A tryptophan on a strand near the C-terminus marks this site on the target, a Zeta toxin family protein from Pseudomonadota. Neighbouring strands, a helix and several loops make up the rest of the surface.

Target sequence: MSRKIIIIAGPNGAGKTTFARVFLPEEAQCPRFINADLIAAGLSPFAPEAEAFKAGRLMLSEIASCTEKGESFGFETTLSGLGYLRQIQAWRERGYHVALFFLSLPTPELAIVRVAARVRQGGHNIAEDVIRRRFAAGIRHFPQHYRYAVDAWALYDNSGPSPVLLEWGEN

Starting minibinder, 63 residues: QKSFREKNSRETFEIFFGIQMKQAKFLLKQLKSSKKSKKSRKKLLRQFLQILKFIIEMLERFR

Modelled complex:
């Protein structure tokens, strides 16, 4: 009955929301899954990138609320920054089991194509240069830092119709 | 009662094994409904067999 944190990571367009909804078992379902890009879209439906900074702060506020209550939660991130490393350490010290699922794509071009398709279906837009930067940063940051920071991790190739597990481990 | 490491590994097993079981079920549904392309069926079957290998690995590690 331990408290848990589920991190669904990977580039924009990698299928993080679908993975969380479709493939997480009941034991990994969390009452809240938090996504800063969706918060930004809610704040400004026509120009969500203008609200990205505020959406990030609201996401961190929601996470802080969950940890104060001792609740399990999950969130989606590109891992384009290193800021979660210190937070993951603090969460583990508070007794959370932290599991990270990194959904990779073979190229940033595929990420760009998938985001464009989502925008055509009414989803939020992300500038191509932001997609490329976050893609590059996340694929470095996961194996170099985050893989060692969490309690358990898994790496998936999500270029196809179903995620393919490449590697997993515990720390 | 159990050690901290044993509790942590059990948590990992429940989550990861559960994901593998859901993926296996999903791929089986795809194989049953998708008979149009021989190439597509071979790819799905290869993925299904890979999932079974991981399930067996997990069962042996976490008896």
């Amino acid at each position: 009955m331990s408290r848990k944190i589920i991190i669904i990571a990977g580039p924009n367009g990698a299928g993080k929301t679908t993975f969380a909804r479709v493939f997480l078992p009941e034991e990994a379902q969390c009452p809240r899954f938090i996504n800063a890009d969706l918060i930004a879209a809610g704040l400004s439906p026509f120009a969500p990138e203008a609200e990205a900074f505020k959406a990030g702060r609201l996401m961190l506020s929601e996470i802080a609320s969950c940890t104060e209550k001792g609740e399990s939660f999950g969130f989606e991130t590109t891992l384009s920054g290193l800021g979660y490393l210190r937070q993951i350490q603090a969460w583990r010290e508070r007794g959370y089991h932290v599991a990270l699922f990194f959904l990779s794509l073979p190229t940033p071009e595929l990420a760009i194509v998938r985001v464009a398709a989502r925008v055509r279906q009414g989803g939020h837009n992300i500038a191509e240069d932001v997609i490329r930067r976050r893609f590059a940063a996340g694929i470095r940051h996961f194996p170099q830092h985050y893989r060692y920071a969490v309690d358990a991790w898994a790496l998936y190739d999500n270029s196809g119709p179903s995620p393919v597990l490449l590697e997993w481990g515990e720390n | 009662q159990k050690s901290f490491r044993e509790k942590n590994s059990r948590e990992t097993f429940e989550i990861f094994f559960g994901i593998q079981m859901k993926q296996a079920k999903f791929l089986l549904k795809q194989l049953k409904s998708s008979k149009k392309s021989k190439k597509s069926r071979k790819k799905l079957l290869r993925q299904f067999l890979q999932i079974l290998k991981f399930i067996i690995e997990m069962l042996e590690r976490f008896r």

The binder's first helix lies across the site, and its second passes over that tryptophan, target Trp168. All structures and effects here are model predictions, untested by experiment. Each design is built on and compared with the reference, the best design so far.

Mutating binder leucine 27 to aspartate is predicted to impair binding severely. On the first helix, the leucine only grazes target Ser162, whereas the aspartate hydrogen-bonds to it. Packing against target Phe23 and Val164 is lost, and the new bond may not repay the cost of placing a charge here.

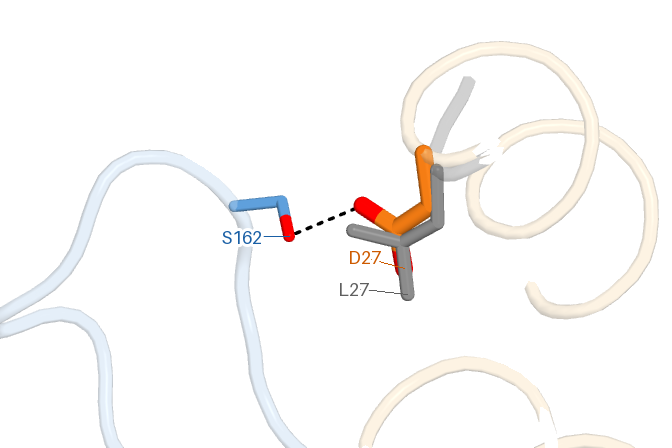
Leucine 27 to aspartate beside target Ser162, with the old side chain gray, the new one orange and target residues blue. In every panel, a dashed line is a polar contact in that particular model; a bond that most other predictions lack is treated as absent in the text.

With phenylalanine 54 to threonine, the modelled binder associates more readily, and this design becomes the reference. The ring on the second helix rests against target Leu165 and Trp168, while threonine just reaches Leu165. Losing contact does not explain the gain, though relief of crowding might.

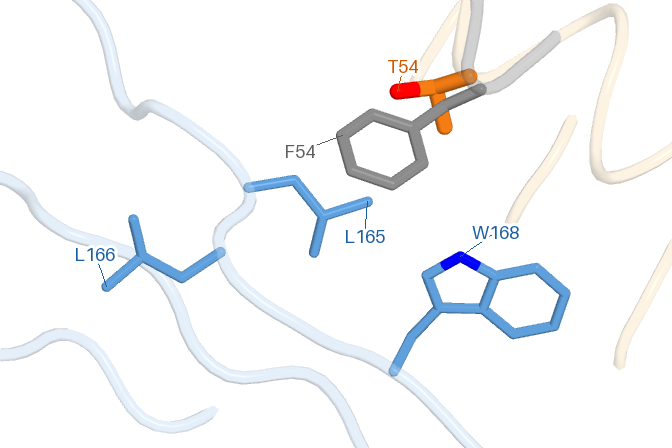
Phenylalanine 54 to threonine, with target Leu165, Leu166 and Trp168.

What phenylalanine 16 to valine and lysine 43 to arginine do to predicted binding is reduce it sharply. Binder Phe16 sits among target Phe101, Ala152, Trp153, Ala154 and Trp168; valine reaches only Leu165 and Trp168. Binder Arg43 brushes target Pro161, where lysine has no steady partner. An underfilled pocket is the likelier cause, though neither mutation is isolated.

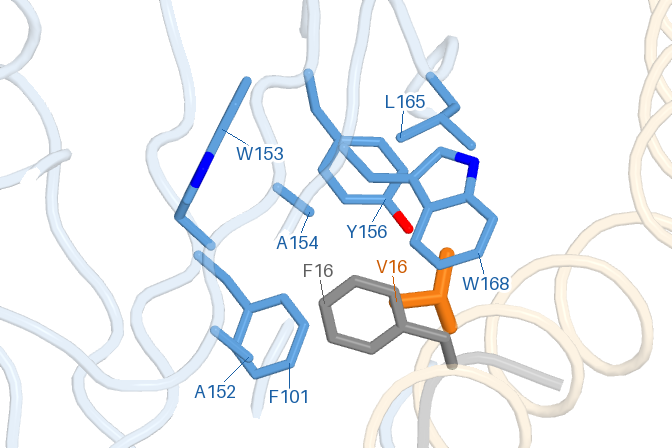
Phenylalanine 16 to valine, with target Phe101, Ala154, Leu165 and Trp168.

Isoleucine 15 to valine with glutamine 47 to aspartate appears, in the model, to impair binding greatly. Valine keeps the isoleucine's partners, target Ala28 and Phe101, and position 47 stays marginal, near target Val164. These contacts leave so large a loss unexplained.

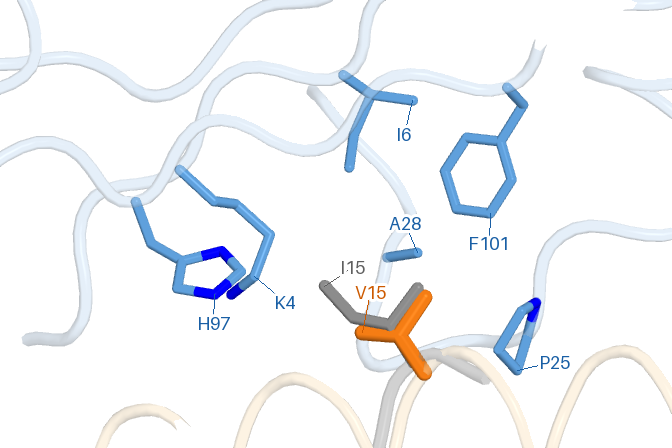
Isoleucine 15 to valine, with target Ile6, Ala28 and Phe101.

The isoleucine 19 to tyrosine design is expected to associate less readily than the reference. Tyrosine keeps target Phe19, Phe23 and Phe101 but trades Leu24 and Pro25 for Tyr156. Binder Thr12 loses its hydrogen bonds to target His97 and Glu170, suggesting that the larger ring displaces the helix.

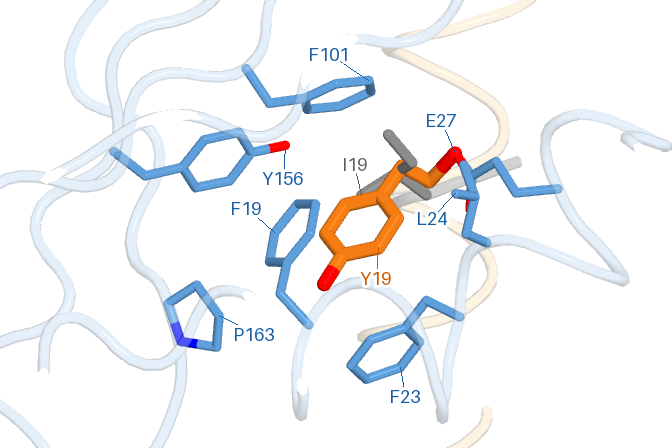
Isoleucine 19 to tyrosine, with target Phe19, Phe23, Phe101 and Tyr156.

The computed effect of phenylalanine 16 to tryptophan is a large drop in binding. The indole retains the phenylalanine's partners and adds target Ala99, but binder Glu11 stops packing against target His97, and binder Thr12 loses its bond to target Glu170. The pocket probably has a size limit.

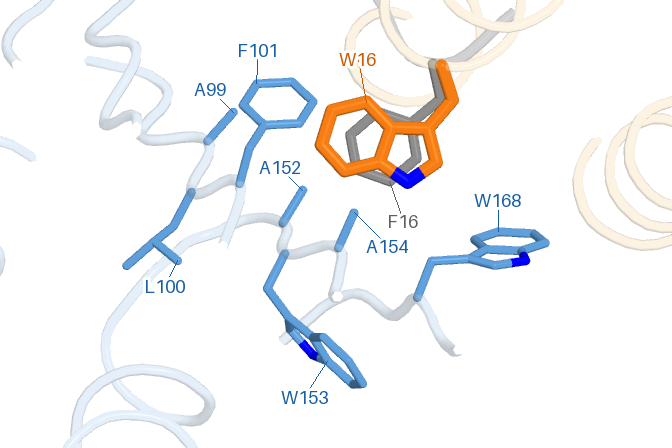
Phenylalanine 16 to tryptophan, with target Ala99, Phe101 and Trp168.

Phenylalanine 16 to leucine with isoleucine 19 to valine is predicted to improve binding, and both enter the reference. Each touches less of the target: binder Leu16 keeps target Phe101 and Trp168, and binder Val19 keeps target Phe19 and Phe101. Binder Ile15 now reaches target Ala99, so the smaller pair may seat the helix better. Neither mutation can be credited alone.

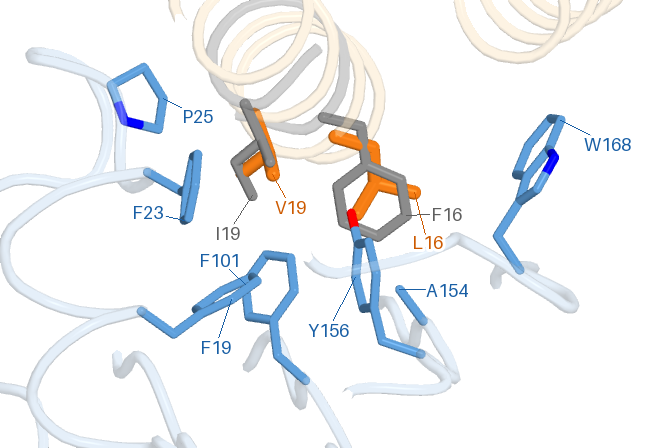
Isoleucine 19 to valine and phenylalanine 16 to leucine, with target Phe19, Phe101 and Trp168.

Carrying leucine 27 to serine and arginine 61 to tyrosine, the modelled binder associates more readily and becomes the reference. Serine gives up a faint contact with target Ser162. On the second helix, tyrosine lies against target Trp168 as arginine does, and replaces a salt bridge to target Glu170 with packing and a hydrogen bond. A hydroxyl-bearing ring plausibly suits these aromatic and acidic neighbours, although the serine may also contribute.

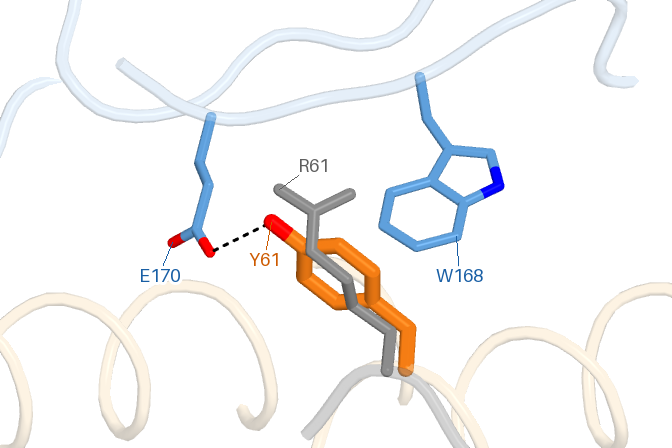
Arginine 61 to tyrosine, with target Trp168 and Glu170.

What glutamine 20 to tyrosine and phenylalanine 62 to arginine do to computed binding is reduce it greatly. Tyrosine stays against target Leu165 but lacks the glutamine's hydrogen bond to target Tyr156. Arginine abandons the phenylalanine's contact with target Trp168. Either loss could matter, and distant polar links to target Lys4 and Asp151 also disappear.

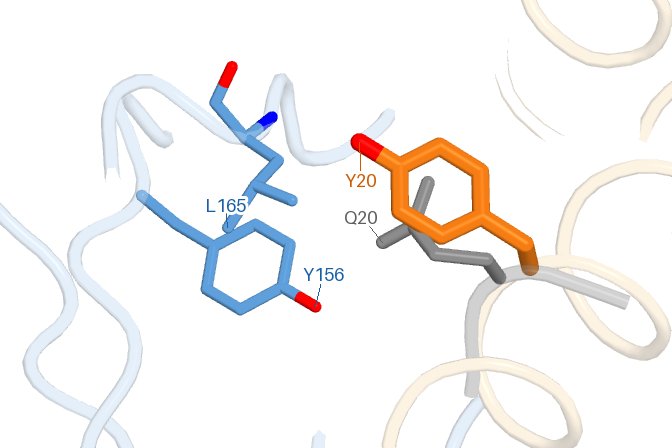
Glutamine 20 to tyrosine, with target Tyr156 and Leu165.

Threonine 12 to histidine with phenylalanine 26 to valine appears to impair modelled binding severely. Histidine still meets target Ala152 and Glu170 but lacks the threonine's hydrogen bond to target His97. Valine keeps target Phe23 and loses Val22 and Ser162. The first helix may thus loosen at both ends of its interface.

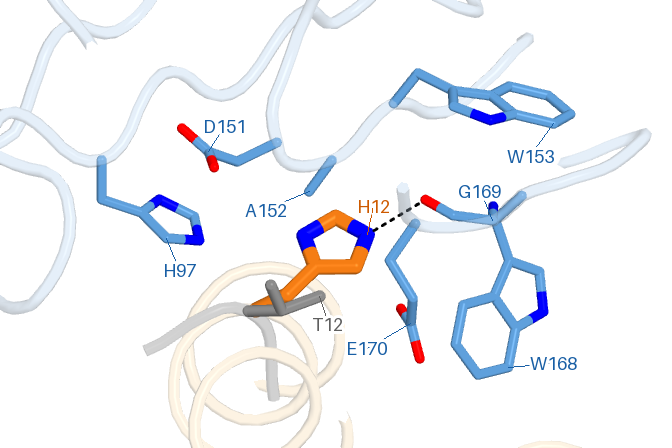
Threonine 12 to histidine, with target His97, Ala152 and Glu170.

The phenylalanine 62 to lysine design is predicted to associate far less readily. Lysine finds no steady partner where the ring covers target Trp168, and binder Tyr61 stops packing against target Glu170. This single mutation suggests that a flexible, charged side chain cannot replace the aromatic contact, consistent with the earlier arginine.

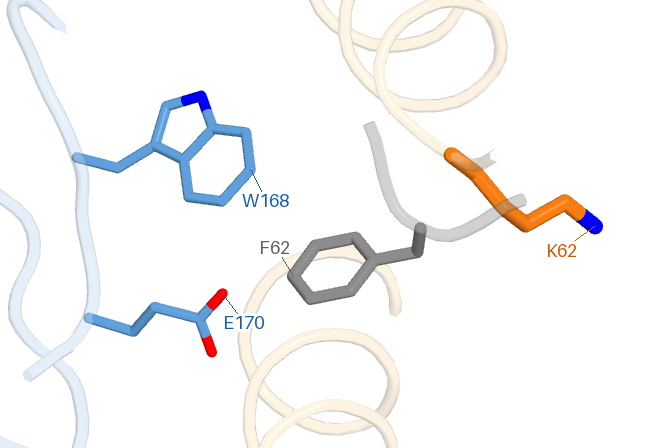
Phenylalanine 62 to lysine, with target Trp168 and Glu170.

What glutamate 11 to isoleucine and phenylalanine 48 to tyrosine do to predicted binding is essentially nothing, so the reference stands. Isoleucine stays against target His97 and exchanges the salt bridge to target Lys4 for packing with Ser2 and Lys4, perhaps an even trade. Neither ring at binder position 48 makes steady target contact.

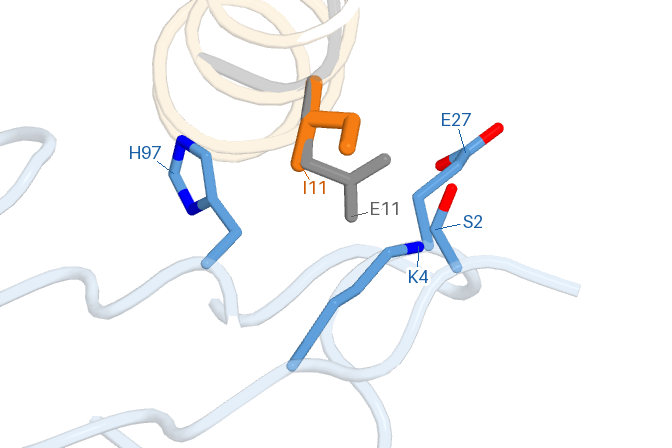
Glutamate 11 to isoleucine, with target Ser2, Lys4 and His97.

Serine 9 to lysine with valine 19 to isoleucine is expected to impair binding. Lysine turns a hydrogen bond with target Glu170 into a salt bridge, and isoleucine adds target Leu24 to the valine's partners. However, binder Ile15 loses target Ile6 and Ala99, so local gains may come at the expense of the helix's fit.

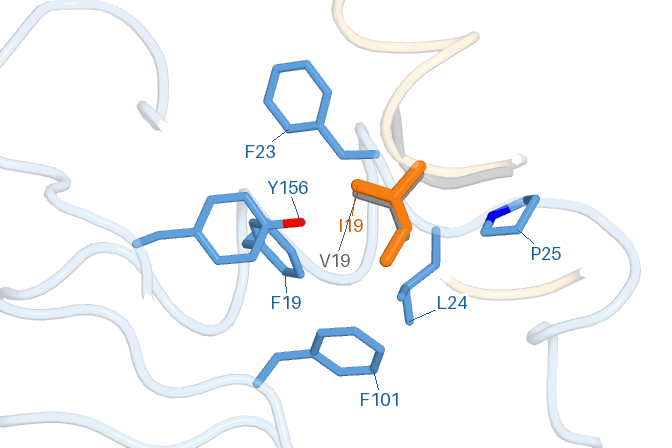
Valine 19 to isoleucine, with target Phe19, Leu24 and Phe101.

With asparagine 8 to leucine and leucine 16 to valine, the modelled binder associates far less readily. Position 8 leaves its hydrogen bond with target Asp151 to lie against target Trp168 and Glu170. Valine meets target Ala154 and Trp168 but again misses Phe101, suggesting it is too short, though the lost bond may share the blame.

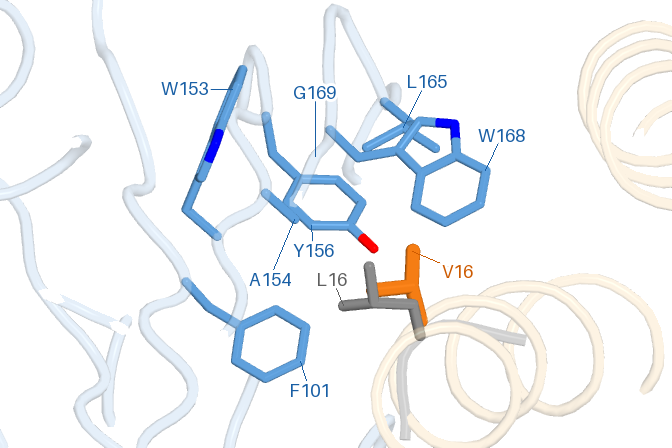
Leucine 16 to valine, with target Phe101, Ala154 and Trp168.

The predicted effect of leucine 16 to threonine with lysine 22 to valine is a steep fall in binding. In the reference, the leucine touches target Phe101 and Trp168, and the lysine target Phe23 and Pro25. The new design cannot be placed reliably, so its contacts are unknown; a short polar residue may suit the hydrophobic pocket poorly.

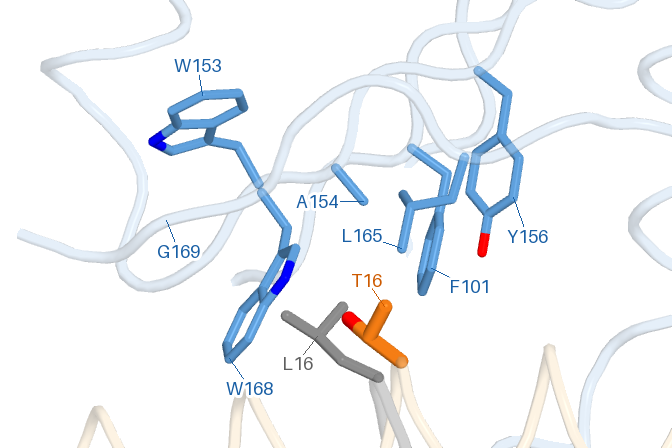
Leucine 16 to threonine, with target Phe101, Ala154 and Trp168.

Glutamate 11 to aspartate with glutamate 14 to leucine appears to leave computed binding about the same, and neither is kept. Aspartate retains target His97 and loses the Lys4 salt bridge, but hydrogen-bonds to target Ser2. Leucine keeps the contact with target Glu27, and both new residues touch target Met1. This edge seems to accept varied chemistry.

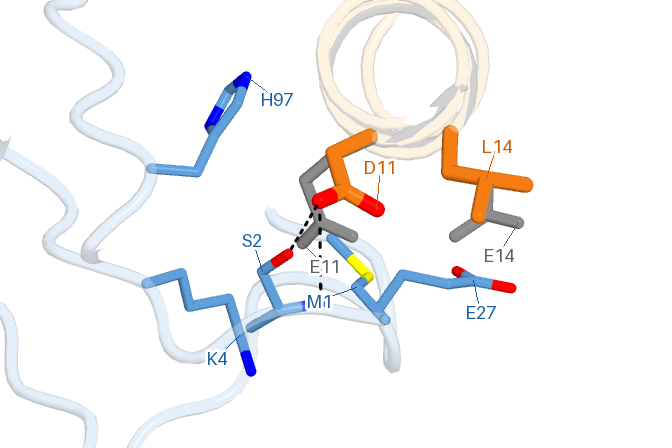
Glutamate 11 to aspartate and glutamate 14 to leucine, with target Met1, Ser2, Lys4, Glu27 and His97.

The best design combines phenylalanine 16 to leucine, isoleucine 19 to valine, leucine 27 to serine, phenylalanine 54 to threonine and arginine 61 to tyrosine. It is predicted to bind far better than the start, with a confidently modelled interface.

Final sequence: QKSFREKNSRETFEILFGVQMKQAKFSLKQLKSSKKSKKSRKKLLRQFLQILKTIIEMLEYFR

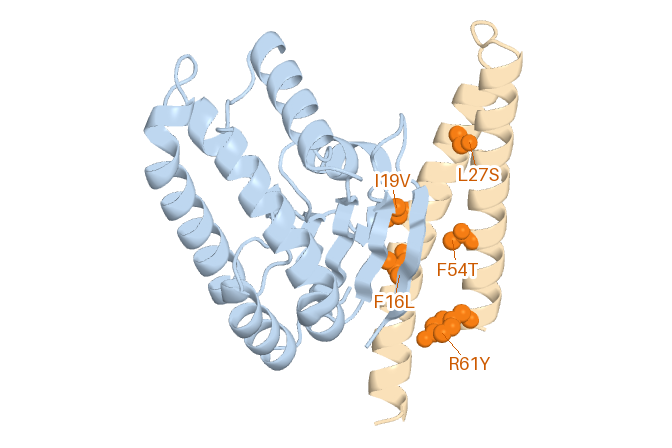
The final complex, with the target pale blue, the binder pale orange and side chains that differ from the start as orange spheres.

The predictions favor a binder with a medium-sized aliphatic core of Ile15, Leu16 and Val19 around target Phe101. On the second helix they favor aromatic residues at 61 and 62 against target Trp168, with a small threonine at 54. The best design also keeps hydrogen bonds from binder Asn8, Thr12 and Gln20 to target Asp151, His97 and Tyr156 respectively, and a ring at 26, although none of these is varied alone. Binder positions 11, 14 and 48 look tolerant.

On the binder, the predictions disfavor tryptophan at 16, tyrosine at 19, aspartate at 27 and a positive charge at 62. Paired mutations also argue against valine or threonine at 16. Overall they reward side chains sized to fit the site over those that simply touch more of it.